Editing a minibinder against a DUF370 domain-containing protein

The target is a DUF370 domain-containing protein from Oscillospiraceae.

Target sequence: MFLHLGNGRSVNTENVIAIMDIEKASTSRITRDYLNRAGKSGWVSYCSFDMPKSFVVTLDRDLTERVYISSISPQTLKKRFEEAVLGKENLEEKICFT

Starting binder: MKIKVGNEVRDFEVEQIGGNEVKFELTKKESGNKYEVILKDGRMFVFSDIMDEDFLFLLRLAKKLAQ

Co-folded model of the target and the binder:
Amino acid sequence: MFLHLGNGRSVNTENVIAIMDIEKASTSRITRDYLNRAGKSGWVSYCSFDMPKSFVVTLDRDLTERVYISSISPQTLKKRFEEAVLGKENLEEKICFT
Amino acid sequence: MKIKVGNEVRDFEVEQIGGNEVKFELTKKESGNKYEVILKDGRMFVFSDIMDEDFLFLLRLAKKLAQ
Repeated sequence: MFLHLGNGRSVNTENVIAIMDIEKASTSRITRDYLNRAGKSGWVSYCSFDMPKSFVVTLDRDLTERVYISSISPQTLKKRFEEAVLGKENLEEKICFT
Repeated sequence: MKIKVGNEVRDFEVEQIGGNEVKFELTKKESGNKYEVILKDGRMFVFSDIMDEDFLFLLRLAKKLAQ
């Protein structure tokens, strides 16, 4: 399953470990230090030139950490992620599974 | 609930949310900050509006579980 981050960029949902709101998180020095450190290490990708709204943290099977900055809202990305990972379970299948 | 990552232990209040057995809300009593966590298939996902030291702790846990 893939999480679409905009502008043709997608990440494997199995690798996603966090989604954050940039506007709210950027009020924190800890956030700025984290993003600055990731940027200096070359682990940050911008998915578009539009106003950034979210950052998504991934960890590949190689244990390579990456940060994707997206102009899609964190609420939308969270909803898409949850639908991909938790699924829209068929009610009949859910009833049969106890 | 006490959670350990390496030698570090942090305490959170934990509530299962959304009628879903894999989705939880963690609250740090001292700050009142909240973190949504999904635990599924041995993996952990963290959502929060705030990146603080407790969020970074949970992120380290998520990285450890991904190994």

All structures and changes in binding described here are computed predictions, and none has been checked by measurement.

When you put Lys40 to His into the binder, predicted affinity for the target holds. On the binder's fourth strand, the lysine lies against target Val85, and the histidine reaches Leu86 as well. Either side chain seems adequate beside these nonpolar helix residues, and the starting design remains the running best.

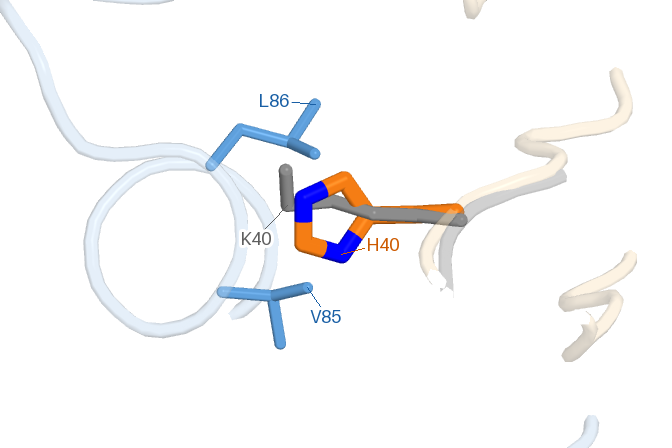
Lys40 to His beside target Val85 and Leu86, with the old side chain in gray, the new one in orange and target residues in blue. Throughout, dashed lines are the polar contacts of just the one model drawn; only those that persist from model to model count as bonds in the text.

The Ala62 to Trp mutant is predicted to underperform the running best in binding. Ala62, in the binder's helix, rests against target Ile17. Tryptophan keeps that contact and adds target Leu59, but its large ring may be hard to fit where a methyl group sufficed.

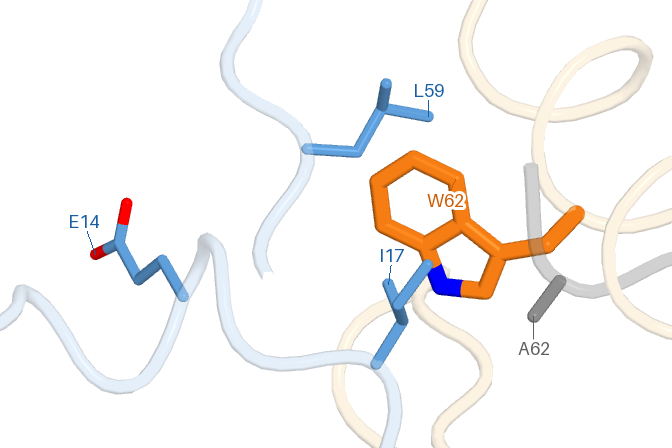
Ala62 to Trp, with target Glu14, Ile17 and Leu59.

Against the running best, Arg43 to Lys with Asp52 to His likely ties on predicted binding. Arg43, on the binder's fifth strand, hydrogen-bonds to the backbone of target Glu14, which the lysine only grazes. Loop position 52 stays at the fringe of target Ile30. The tie suggests that the arginine's bond is dispensable.

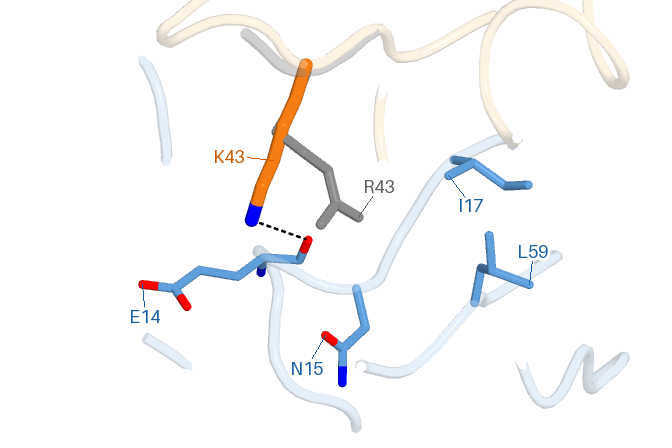
Arg43 to Lys, with target Glu14, Asn15, Ile17 and Leu59.

With Ala62 to Val and Lys63 to Phe in the binder's helix, predicted affinity falls. Valine keeps the contact with target Ile17. Lys63 lies along target Ile17 and Leu59 and forms a salt bridge with Glu65, whereas phenylalanine leaves Ile17 and puts an uncharged ring against the glutamate. The lost charge pair is a plausible cause, though crowding at 62 could also contribute.

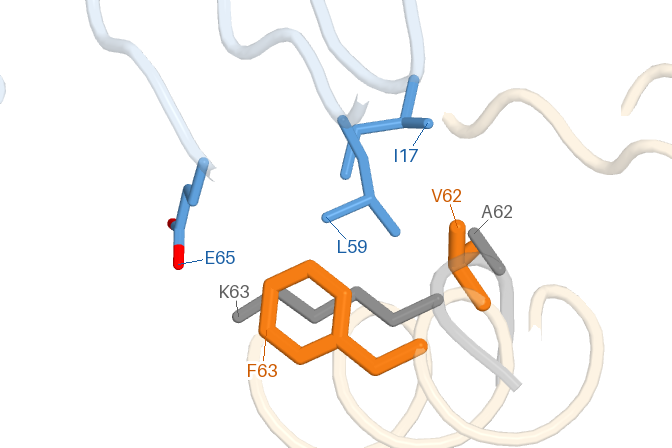
Ala62 to Val and Lys63 to Phe, with target Ile17, Leu59 and Glu65.

The Val46 to Lys mutant's computed binding falls short of the running best. This fifth-strand position pairs with target Ile17 and Ile19 through backbone hydrogen bonds, which survive the edit. Valine's branched, nonpolar side chain favors a strand, so a flexible, charged lysine may support the pairing less well. Binder Phe45 also loses touch with target Ile17, Ala18 and Ile19, but it does so in the tied Lys40 to His mutant too.

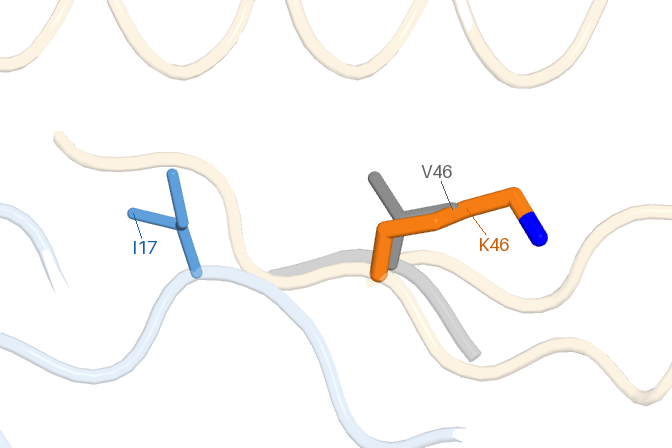
Val46 to Lys, with target Ile17.

Compared with the running best, Phe55 to Tyr with Leu59 to Tyr likely loses on predicted binding. In the binder's helix, position 55 stays against target Met20. Position 59 keeps target Ile17, trades Tyr34 for Val57 and gains a hydrogen bond to Glu65. Both edits bring hydroxyls to a largely nonpolar surface, perhaps at a cost that the new bond cannot repay.

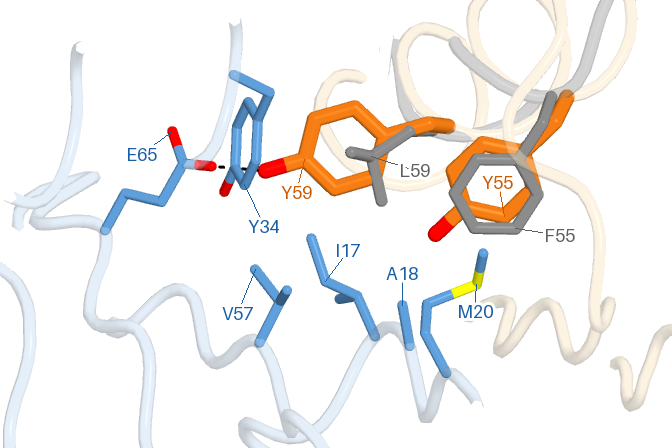
Phe55 to Tyr and Leu59 to Tyr, with target Ile17, Ala18, Met20, Tyr34, Val57 and Glu65.

When you put Ile38 to Val into the binder, affinity is expected to hold. From the fourth strand, isoleucine leans on target Glu82 and Leu86, while the shorter valine only brushes Leu86. That packing apparently contributes little.

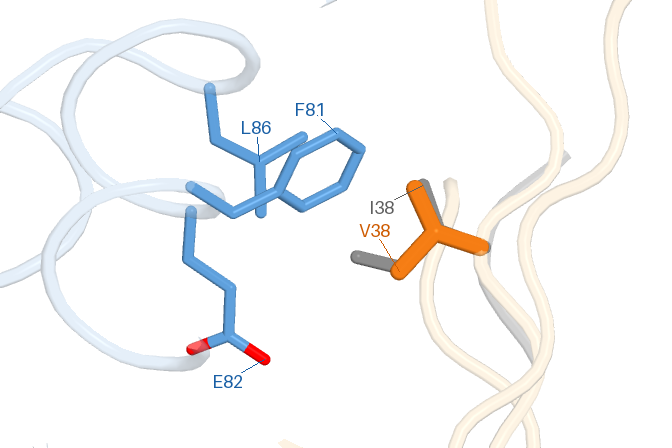
Ile38 to Val, with target Phe81, Glu82 and Leu86.

The Val46 to Ile mutant parallels the running best in modelled binding. The backbone bonds to target Ile17 and Ile19 persist, and binder Lys23 picks up target Leu86. Isoleucine is branched and nonpolar like valine, which may be why it is tolerated where lysine is not.

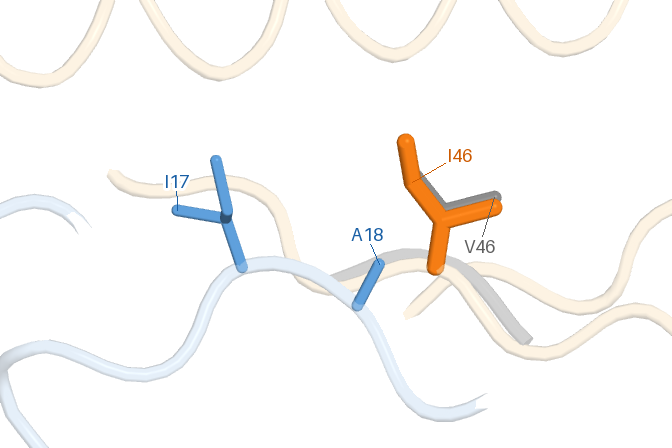
Val46 to Ile, with target Ile17 and Ala18.

Against the running best, Glu53 to Leu is a likely tie in predicted binding. Near the start of the binder's helix, glutamate hardly reaches target Ile30, while leucine settles against it. The chemistry matches, but the contact may be too peripheral to matter.

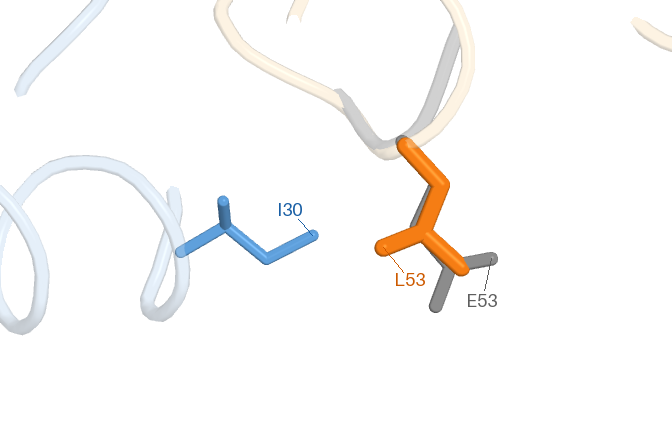
Glu53 to Leu, with target Ile30.

When you put Phe45 to Thr into the binder, predicted affinity rises. On the fifth strand, phenylalanine spreads across target Val16, Ile17, Ala18, Ile19 and Phe81. Threonine gives up Ala18 and Ile19 but adds a hydrogen bond to the backbone of Val16. A small, strand-favoring residue that can bond to the backbone seems to suit this spot better than a broad ring. This mutant becomes the running best.

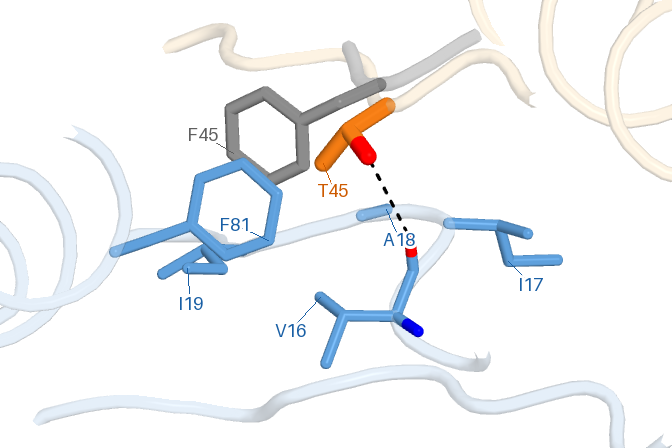
Phe45 to Thr, with target Val16, Ile17, Ala18, Ile19 and Phe81.

The Ala66 to Val mutant is predicted to bind on a par with the new running best. At the end of the binder's helix, alanine skims target Leu59 and Leu63, and valine makes firmer contact with Leu59. That extra nonpolar surface is apparently too little to register, and the edit is set aside.

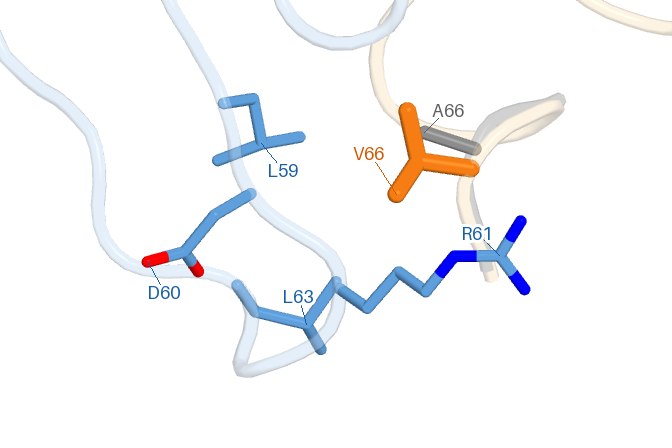
Ala66 to Val, with target Leu59, Asp60, Arg61 and Leu63.

Against the running best, Val46 to Ile with Ala66 to Val likely wins on predicted binding. Ile46 preserves the backbone pairing with target Ile17 and Ile19, and Val66 again meets target Leu59. Each edit tied alone, although Ile46 was tried before Thr45 was present. Small benefits may be adding up, and neither edit can take sole credit. Both join Thr45 in the running best.

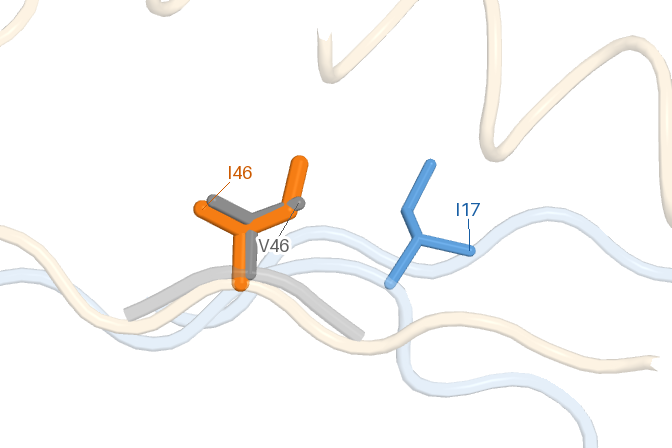
Val46 to Ile, with target Ile17.

When you put Phe55 to Tyr into the binder by itself, computed affinity falls. Both rings lie against target Met20, so the contacts show no cause. The hydroxyl may be shielded from water without finding a partner, which would also fit the earlier loss with tyrosines at 55 and 59.

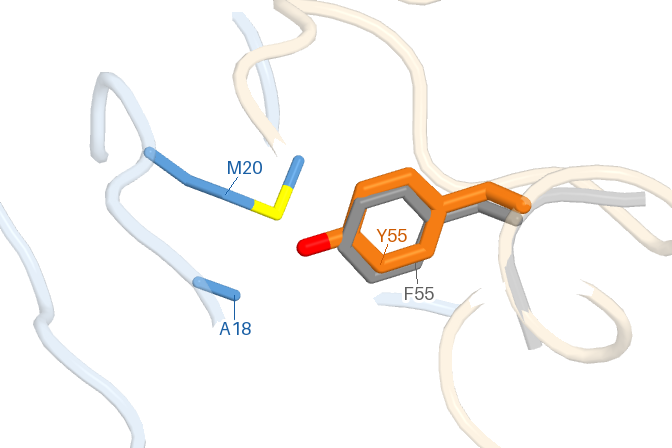
Phe55 to Tyr, with target Ala18 and Met20.

The mutant combining Phe47 to Asp and Leu56 to Lys is predicted to bind far more weakly than the running best. On the fifth strand, Phe47 nestles among target Ile19, Lys78 and Phe81. Aspartate forms a salt bridge with Lys78 but abandons both nonpolar partners. In the binder's helix, Lys56 still touches target Ile30, now bringing a charge to it. Either edit, or both, could be paying for lost hydrophobic contact.

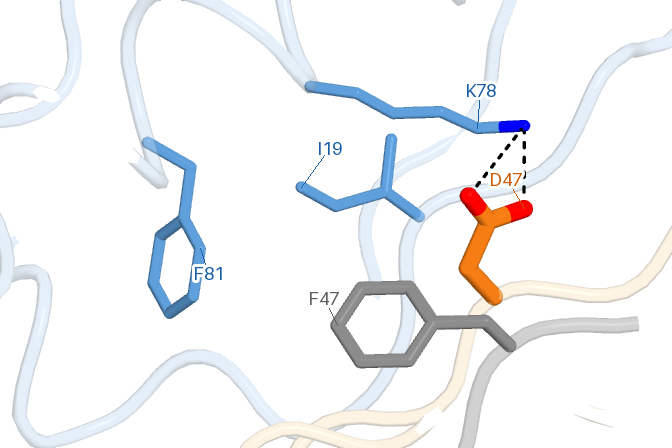
Phe47 to Asp, with target Ile19, Lys78 and Phe81.

Against the running best, Asp49 to Glu likely draws level on predicted binding. Both loop residues form a salt bridge with target Lys24. Glutamate escapes the nearby negative charge of target Asp21 but loses a backbone hydrogen bond with Ala25, and these changes may cancel.

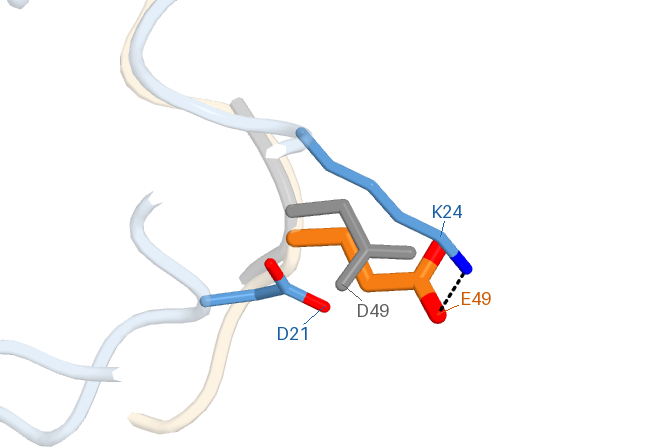
Asp49 to Glu, with target Asp21 and Lys24.

With Phe47 to Tyr and Leu59 to Trp in the binder, predicted affinity drops sharply. Tyr47 keeps phenylalanine's partners and adds a hydrogen bond to target Glu82. Trp59 extends beyond target Ile17 to Tyr34 and Val57, while binder Lys63 loses Ile17 and binder Lys23 loses Leu86. The larger side chains may be gaining their contacts at the expense of the overall fit.

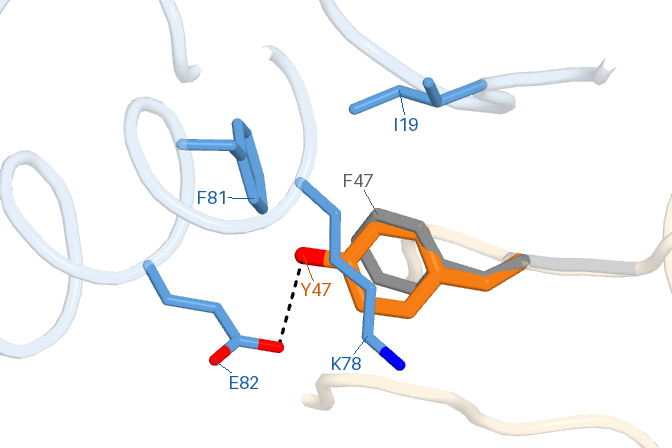
Phe47 to Tyr, with target Ile19, Lys78, Phe81 and Glu82.

The mutant pairing Thr45 to Leu with Phe55 to Tyr falls far below the running best in computed binding. Leucine regains target Ala18 and Ile19 but forfeits the bond to Val16's backbone, and binder Phe47 loses target Phe81. Tyr55 remains against target Met20. Since Tyr55 alone costs less, Leu45 probably adds to the damage, again pointing to threonine over a larger nonpolar residue.

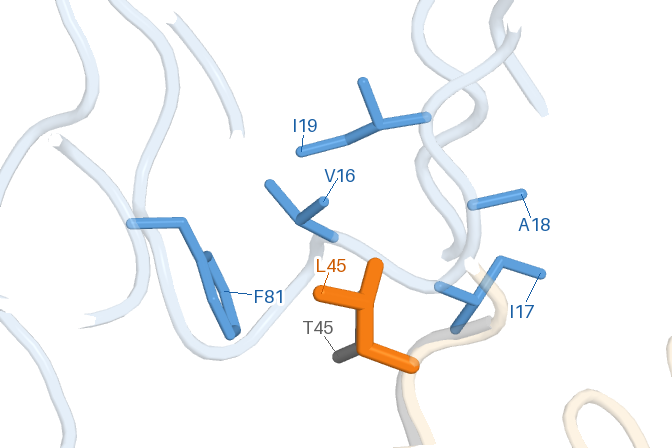
Thr45 to Leu, with target Val16, Ile17, Ala18, Ile19 and Phe81.

Against the running best, Leu59 to Trp alone likely loses on predicted binding. The ring again reaches target Ile17, Tyr34 and Val57, while binder Ala62 loses Ile17. Excess bulk could explain this and would fit the earlier Tyr59 mutant. The drop is smaller than when Tyr47 is also present, suggesting that Tyr47 carries a cost despite its hydrogen bond.

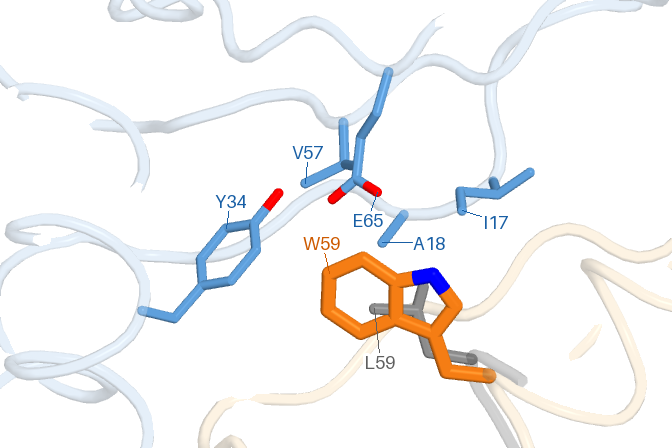
Leu59 to Trp, with target Ile17, Ala18, Tyr34, Val57 and Glu65.

When you put Ser48 to Arg into the binder, predicted affinity rises substantially. Both residues, on the fifth strand, only graze target Ile19, Met20 and Asp21, so direct contacts do not explain the gain. The adjoining loop does change: binder Asp49 moves its backbone hydrogen bond from target Ala25 to Asp21, and binder Ile50 comes to rest against target Lys24 and Ser28. Arginine may help by reseating this loop. The mutant becomes the running best.

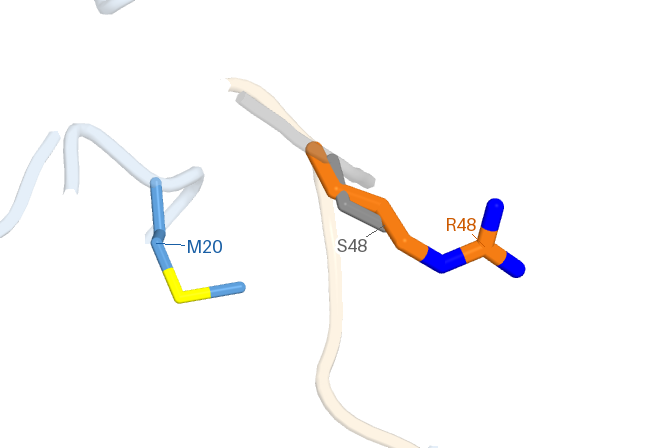
Ser48 to Arg, with target Met20.

The best design overall carries Phe45 to Thr, Val46 to Ile, Ser48 to Arg and Ala66 to Val. It is predicted to bind far better than the starting design, and its interface is modelled with confidence.

Final binder: MKIKVGNEVRDFEVEQIGGNEVKFELTKKESGNKYEVILKDGRMTIFRDIMDEDFLFLLRLAKKLVQ

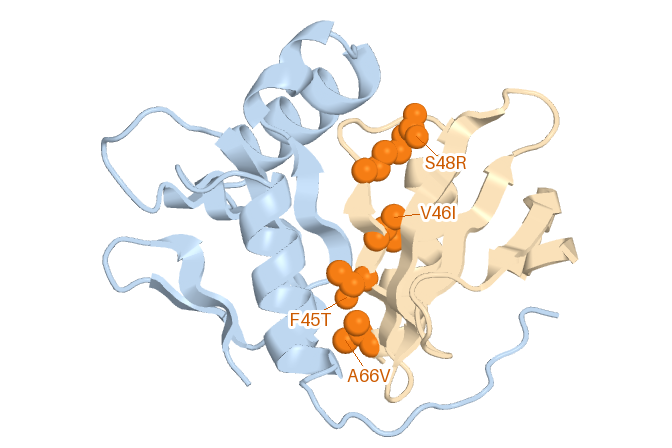
The whole final complex, with the target in pale blue, the binder in pale orange and the side chains that differ from the start as orange spheres.

For this target, the predictions favor a binder strand that pairs with target Ile17 and Ile19. Along that strand they prefer threonine at 45 to bond with Val16's backbone, a branched nonpolar residue at 46, phenylalanine at 47 against Ile19 and Phe81, and arginine at 48. Either acidic residue serves at 49, opposite target Lys24.

On the binder's helix, they favor phenylalanine at 55 against target Met20, with leucine at 59 and alanine at 62 beside target Ile17. Leu56 by target Ile30, Lys63 by target Glu65 and Val66 by target Leu59 are also worth keeping, though the support comes from paired edits. Binder positions 38, 40, 43, 52 and 53 tolerate the substitutions tried.

The predictions argue against lysine at 46, tyrosine at 55 and bulky rings at 59 or 62, and less directly against leucine at 45 and polar groups at 47. On these nonpolar patches, an extra hydrogen bond or salt bridge does not appear to make up for a poorer fit.